Interviewer: The target is a cupredoxin domain-containing protein from Alicyclobacillus.

Target sequence: MVEVVTMRRFSIWGRWAVAAGALALTGLSAFFAPQVQAQPRTLQIAITDAGFRPQNILVALNQPLQLRVVNVGKKAHQFSIPYYRIYTETLAPGRVSTIGFAPWTSGRFEYISDPAGGGGAEFTGWMTVVDATQRLK

Starting minibinder: DEYIDLVDVANNLISVVEAYREGDPSFAKRQGIDVERLIREGKELLEVLPESIRPFILEKIEILEKYLAQ

Modelled complex:
């Protein structure tokens, strides 16, 4: 078997990789399978100096969600969903924050910008969480 | 069989309406969103959405229909 490895320059890793490959394949499959069950949906929220765009989003209950929050304004802003205890740092113009979570409560929840941290929201948007388990055919 | 993602249809309805209200009528085109198709899919969505959200989605559909009629 070692003469086969002389043909391939990375055969040193190839021998160890055979055993590690079996573990990696098994572990990789198990690792990806749980995450694939709940493929993340990605939504973007832009923060302008006048408010959120969109001001309303709809998301699925118990489905992993990534929110890409981008400050497209000229002022510093911030993003929070207080019900879900999500708070970003202050976002300077052009900064992006990506937030991953799975909403576990249906309903309608505010998201806010509060760059002063407790001074009150400068503007508000709404995240509606629905129990939507089916796609249309 | 093709499947329509209910959440994607709902968010596209919401976003396109907001863009129209803010004076950005090119938003749907820039996003590759066919508004006539979106209205059709939105009407199908009403049949399967939880009843608590149906009036909200219906409002978005009606707003889009008004903008298309211009």
């Amino acid at each position: 078997m070692v003469e086969v490895v002389t043909m391939r320059r990375f055969s040193i890793w190839g021998r160890w990789a055979v055993a590690a490959g079996a573990l990696a394949l098994t572990g990789l499959s198990a690792f990806f399978a749980p995450q694939v069950q709940a493929q993340p949906r990605t939504l973007q929220i832009a923060i302008t100096d006048a408010g959120f765009r969109p001001q309303n989003i709809l998301v699925a209950l118990n489905q992993p969600l990534q929110l890409r929050v981008v400050n497209v304004g000229k002022k510093a802003h911030q993003f929070s969903i207080p019900y879900y205890r999500i708070y970003t740092e202050t976002l300077a113009p052009g900064r992006v924050s990506t937030i991953g979570f799975a909403p576990w409560t249906s309903g309608r929840f505010e998201y806010i910008s509060d760059p002063a941290g407790g001074g009150g929201a400068e503007f508000t948007g709404w995240m509606t969480v629905v129990d939507a388990t089916q796609r249309l055919k | 069989d093709e499947y329509i993602d209910l959440v994607d249809v709902a968010n596209n309805l919401i976003s396109v309406v907001e863009a129209y209200r803010e004076g950005d009528p090119s938003f749907a085109k820039r996003q590759g969103i066919d508004v006539e198709r979106l209205i059709r899919e939105g009407k199908e969505l009403l049949e399967v959405l939880p009843e608590s959200i149906r009036p909200f989605i219906l409002e978005k559909i009606e707003i889009l229909e008004k903008y298309l009629a211009q």

Designer: Every structure and effect on binding here is a model's prediction, presumably a reasonable guess, but not a measurement.

Interviewer: I claim the binder's Glu18Gln/Glu41Leu mutant binds better than the starting design. Agree or disagree?

Designer: Disagree; it is predicted to bind worse. Glu18, on the first helix, hydrogen-bonds to the target's Gln55 backbone and to Asn56. Gln18 keeps the Gln55 bond and reaches the target's Phe52 backbone, but releases Asn56. Leu41, on the third helix, settles against the target's Leu136 while the binder's Val48 leaves it. The start remains the working design.

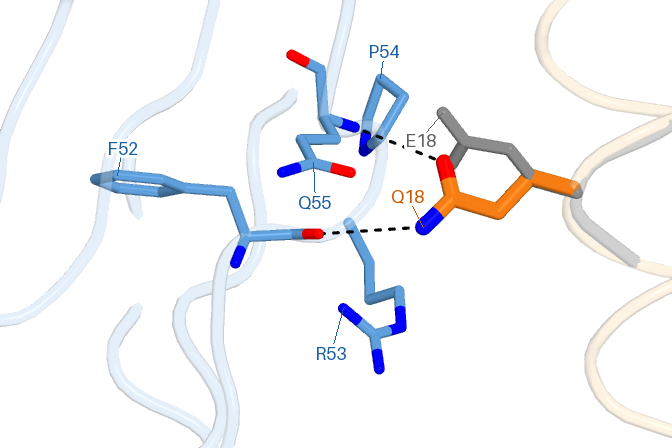
Glu18Gln beside target Phe52 to Gln55, with the old side chain gray, the new one orange and target residues blue. Each close-up shows one of several predicted models, with close polar atoms joined by dashes; the text follows the consensus of the predictions, so the two can differ.

Interviewer: In the model, does Val48Ile tighten or loosen the complex?

Designer: Neither, appreciably. Val48, on the third helix, rests against the target's Leu136, whereas the larger isoleucine finds no lasting partner. The binder shifts, and its Tyr3, Ile4 and Leu6 lose contacts with the target's tail, which suggests those are dispensable. Valine stays.

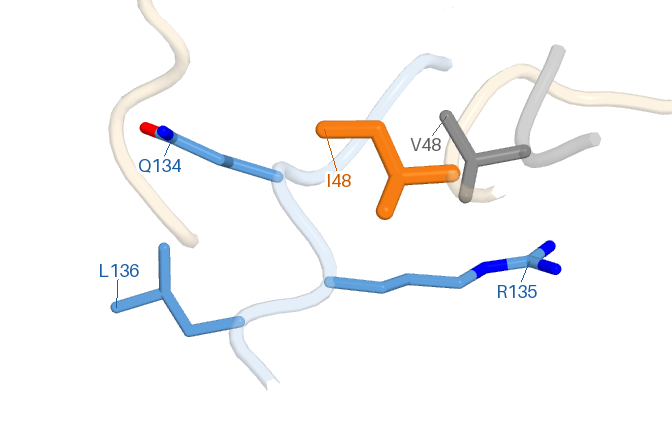
Val48Ile with target Gln134, Arg135 and Leu136.

Interviewer: Pick the word for predicted binding with Glu18Gln alone: stronger or weaker?

Designer: Weaker. Again the bond to the target's Gln55 backbone survives and those to Asn56 disappear. Both carboxylate oxygens of glutamate accept hydrogen bonds, and glutamine replaces one with a donor, which probably suits this loop less well. Glu18 stays.

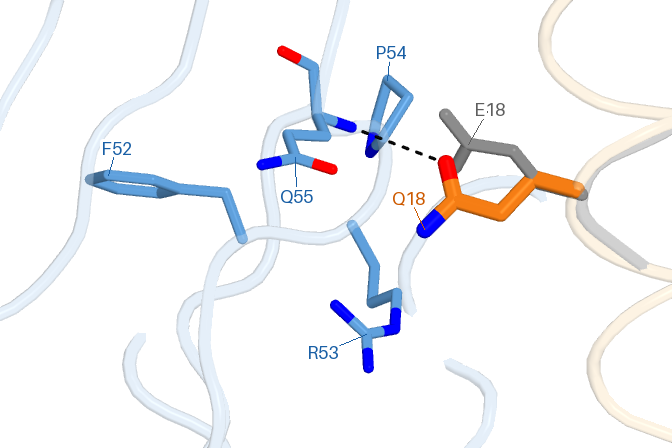
Glu18Gln with target Arg53, Pro54 and Gln55.

Interviewer: Classify the effect of Ile4Leu/Val7Leu/Glu22Asp on computed affinity: enhancing, neutral or detrimental?

Designer: Enhancing, so this becomes the working design. Along the first helix, Leu4 trades the target's Leu136 for Arg41 and Gln63, Leu7 keeps Val59 and Ala60 while leaving Arg41 and Leu58, and Asp22 preserves the salt bridge to Arg53. The binder's Tyr3, Ile14 and Pro50 gain the target's Ala132, Leu58 and Val130, respectively, though other contacts lapse. The new seating may fit better, but no single substitution can take the credit.

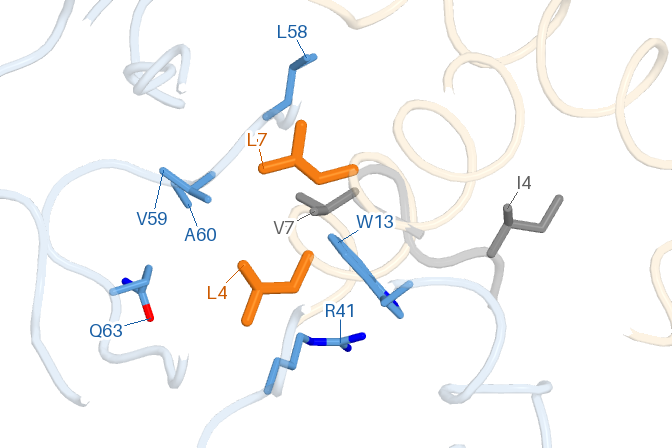
Val7Leu and Ile4Leu with target Arg41, Val59, Ala60 and Gln63.

Interviewer: Suppose I say Asp8Leu improves on that design. Do you agree?

Designer: No, the model has it binding worse. Asp8, on the first helix, forms a salt bridge with the target's Arg41. Leucine cannot pair with that charge and finds no stable contact to compensate, so we keep aspartate.

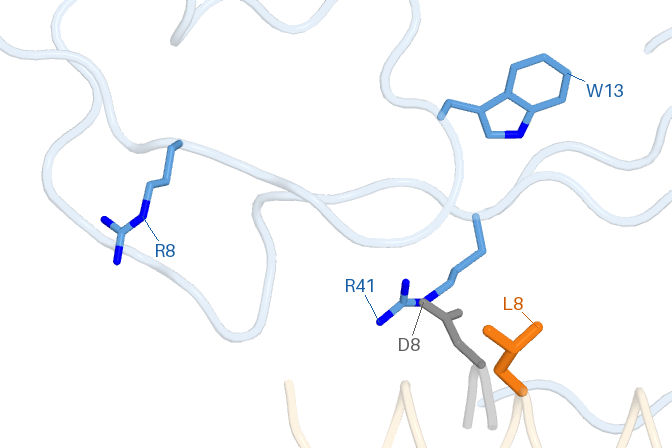
Asp8Leu with target Arg8, Trp13 and Arg41.

Interviewer: Does Asn11Asp/Ala19Gly/Leu49Phe tighten or loosen the modelled complex?

Designer: It loosens it greatly, leaving no trustworthy placement, and is dropped. Asn11 hydrogen-bonds to the backbone of the target's Leu58, and aspartate lacks its amide donor. That is a plausible cause, but Gly19 could also destabilize the first helix, and Phe49 enlarges a loop residue that only grazed the target's Leu136.

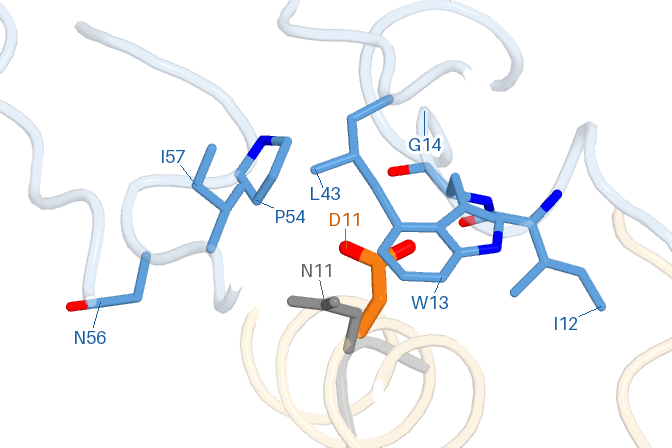
Asn11Asp, laid onto the earlier pose, with target Leu43, Asn56 and Ile57.

Interviewer: Is Leu7Lys/Ile53Lys expected to bind more strongly or more weakly?

Designer: Far more weakly, with no reliable arrangement of the complex. Leu7 lay against the target's Val59 and Ala60, and Ile53, on the fourth helix, against its Val130. Burying charges on these nonpolar patches is probably costly, though I cannot separate the two effects. Neither lysine is kept.

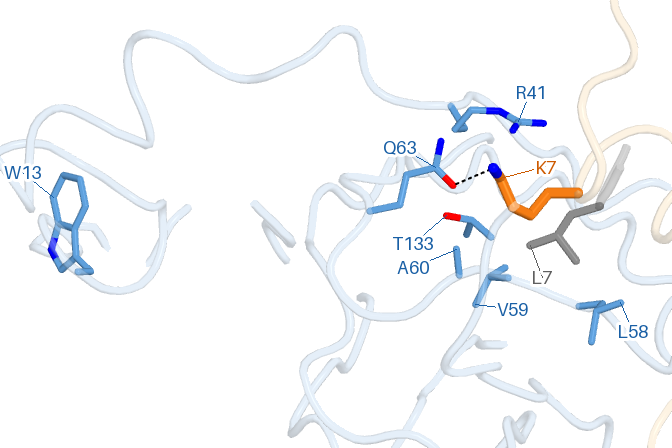
Leu7Lys with target Leu58, Val59 and Ala60.

Interviewer: Is Glu18Trp/Gln31Trp enhancing, neutral or detrimental in the prediction?

Designer: Severely detrimental; the model cannot place this mutant with confidence, and it is discarded. Tryptophan cannot reproduce Glu18's hydrogen bonds to the target's Gln55 and Asn56, consistent with the glutamine result. Gln31, on the second helix, only brushed the target's Ile12 and Arg15, but added bulk there might contribute.

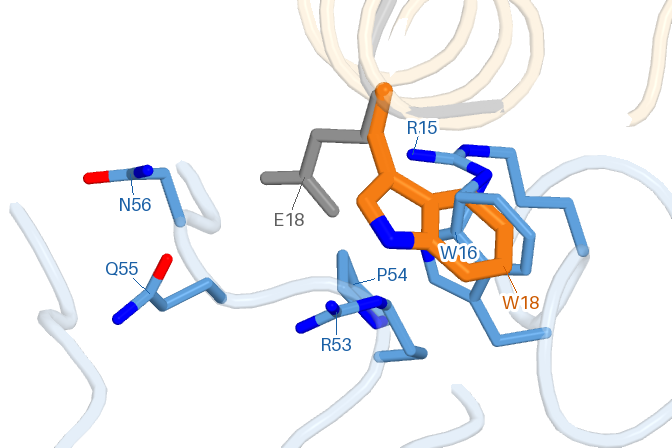
Glu18Trp, laid onto the earlier pose, with target Pro54, Gln55 and Asn56.

Interviewer: My next claim is that Ala10Asn binds better than the working design. Agree?

Designer: Disagree; predicted binding is worse. Either residue at this first-helix position just skims the target's Leu58, but the binder moves. Its Asn11 and Ile14 stop leaning on Leu58 and pick up the target's Ile57 and Pro54 instead, and Ile14 also leaves Asn56. A larger side chain may nudge the helix out of place. Alanine stays.

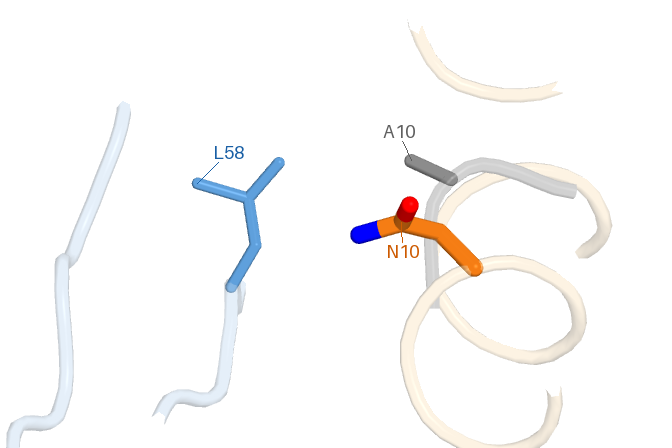
Ala10Asn with target Leu58.

Interviewer: What about Leu7Tyr/Glu51Trp: a tighter or looser complex in the model?

Designer: Much looser, so it is set aside. Tyr7 actually touches more of the target, adding Arg41, Leu58 and Val130, while Trp51, on the fourth helix, moves from the target's Leu136 to Lys137. However, the binder's Asp5 loses its salt bridge to Arg41, and its Ile14 loses Leu58. The bulky rings may gain local contact at the expense of overall fit.

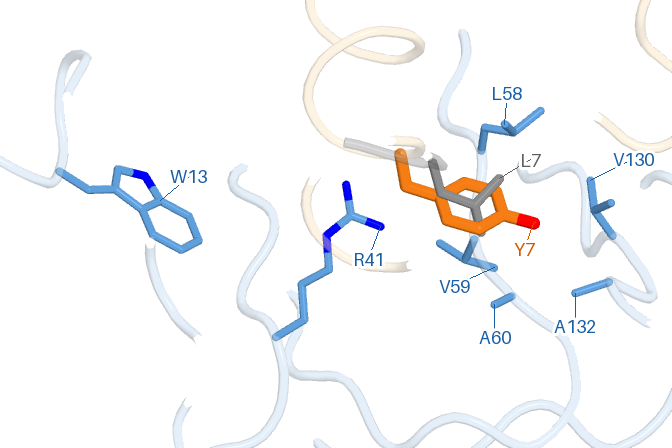
Leu7Tyr with target Arg41, Leu58, Val59, Ala60 and Val130.

Interviewer: Choose the word for Val35Pro's predicted binding: stronger or weaker?

Designer: Stronger, and it joins the working design. Neither residue has a persistent target contact, but the binder shifts and its Arg21 gains a hydrogen bond to the target's Gln55. Proline may steady the start of the third helix; the local contacts do not explain the gain.

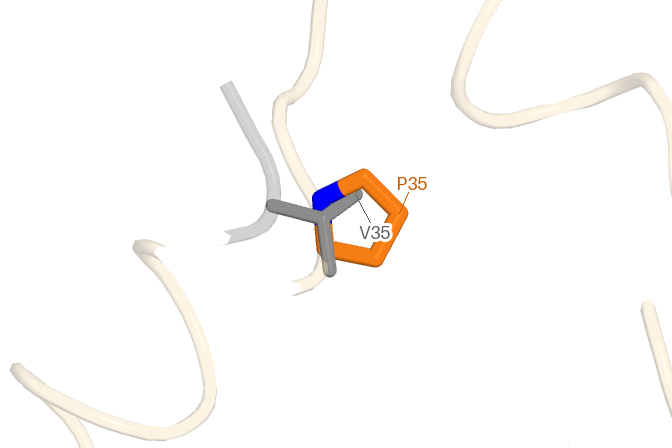
Val35Pro, with no target residue close enough to draw.

Interviewer: How do you classify Tyr3Phe/Ser52Asn for computed affinity?

Designer: Enhancing, and both carry forward. Phe3 keeps tyrosine's contacts with the target's Ala60, Ala132 and Arg135 and adds Val130, while the binder's Leu7 regains the target's Leu58. Removing the hydroxyl plausibly suits this largely nonpolar patch. Position 52, on the fourth helix, makes no regular contact either way, but could help indirectly.

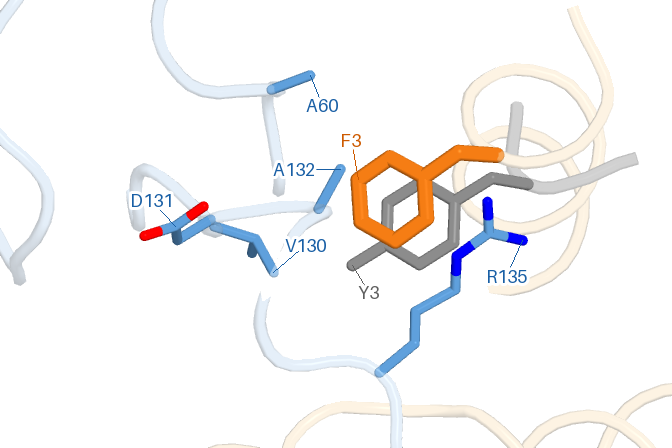
Tyr3Phe with target Ala60, Val130, Ala132 and Arg135.

Interviewer: Ala19Arg/Asp24Glu/Glu44Ala makes a better binder: agree or disagree?

Designer: Disagree; it is predicted to be about equal, and is not adopted. Arg19 makes fuller contact than alanine with the target's Arg53 but brings like charges together, effects that may cancel. Glu24, in a loop, preserves aspartate's salt bridge to Arg53, and position 44 stays off the interface.

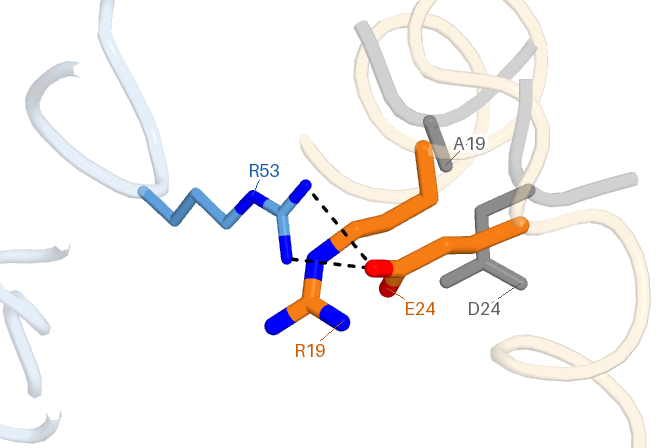
Ala19Arg and Asp24Glu with target Arg53.

Interviewer: Does Phe3Glu/Arg30Ser/Phe56Glu tighten or loosen the predicted complex?

Designer: It loosens it sharply, and is dropped. Of the ring's target partners, Glu3 retains only Ala132. Glu56, on the fourth helix, loses phenylalanine's contact with the target's Asn56, and the binder's Pro50 leaves the target's Val130 and Gln134. Position 30 has no stable partner before or after. Replacing aromatic surface with charge is the likely problem.

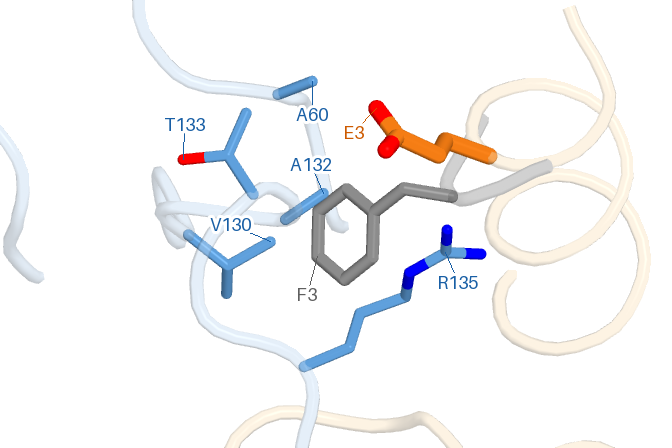
Phe3Glu with target Ala60, Val130, Ala132 and Arg135.

Interviewer: Stronger or weaker, in the model, for Phe3Tyr/Ser15Arg/Glu41Met?

Designer: Weaker, so the working design stands. Tyr3 holds only the target's Ala132, Arg15 meets its Pro54 more fully than serine did, and position 41 remains unengaged. The binder's Ile14 loses the target's Leu58, and its Glu18 loses the hydrogen bonds to Asn56. This fits a preference for Phe3, but Arg15, a helical turn from Glu18, could equally be responsible.

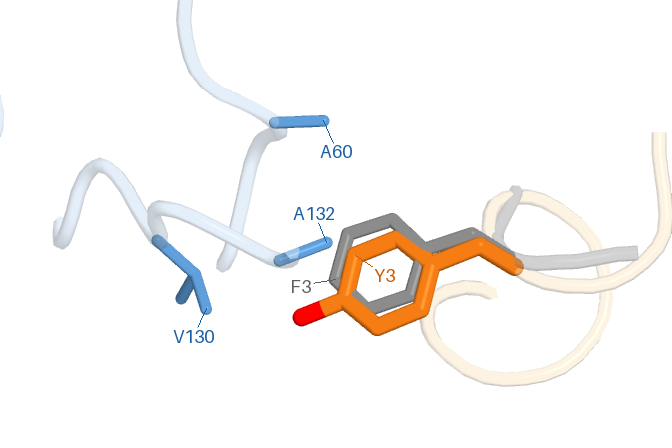
Phe3Tyr with target Ala60, Val130 and Ala132.

Interviewer: Is Ala10Arg's modelled effect enhancing, neutral or detrimental?

Designer: Strongly detrimental, so it is not kept. Arginine presses against the target's Leu58, which alanine only skimmed. As with asparagine, the binder's Asn11 and Ile14 slide toward other partners, and now its Phe3 also leaves the target's Ala60. Both results suggest this position needs to be small.

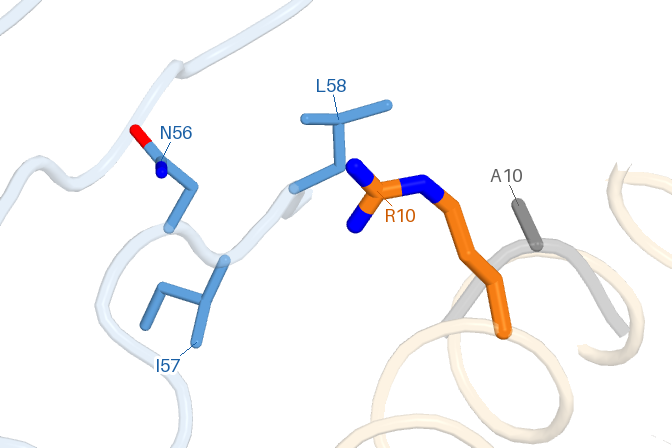
Ala10Arg with target Asn56, Ile57 and Leu58.

Interviewer: Which design comes out best overall?

Designer: The one carrying Tyr3Phe/Ile4Leu/Val7Leu/Glu22Asp/Val35Pro/Ser52Asn. It is predicted to bind far better than the start, with a confidently modelled interface.

Final sequence: DEFLDLLDVANNLISVVEAYRDGDPSFAKRQGIDPERLIREGKELLEVLPENIRPFILEKIEILEKYLAQ

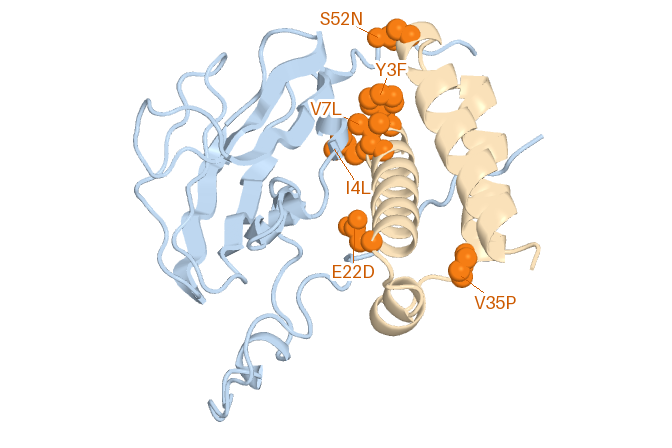
The final complex, with the target pale blue, the binder pale orange and side chains that differ from the start as orange spheres.

Interviewer: What does this target want from a binder?

Designer: The predictions favor a helix laid along the target's Asn56 to Ala60, with nonpolar side chains at binder positions 3, 7 and 14: phenylalanine reaching Ala60 and Val130, and leucine and isoleucine against Leu58. Position 10 does best as alanine. The binder's Pro50, Ile53 and Phe56 extend the nonpolar contact, and Pro35 appears to help from a distance.

Polar anchors hold that helix in the model. The binder's Asp5 and Asp8 pair with the target's Arg41, and its Asp22 and Asp24 with Arg53. The binder's Asn11 bonds to the target's Leu58 backbone, its Glu18 to Gln55 and Asn56, and its Arg21 to Gln55.

Single substitutions argue most clearly against losing the acids at 8 and 18 or enlarging position 10. Combined mutants suggest, less certainly, avoiding charge at 3, 7, 11, 53 and 56, and bulky rings at 7 and 51. The predictions favor keeping the whole helix seated over adding contacts at any one spot.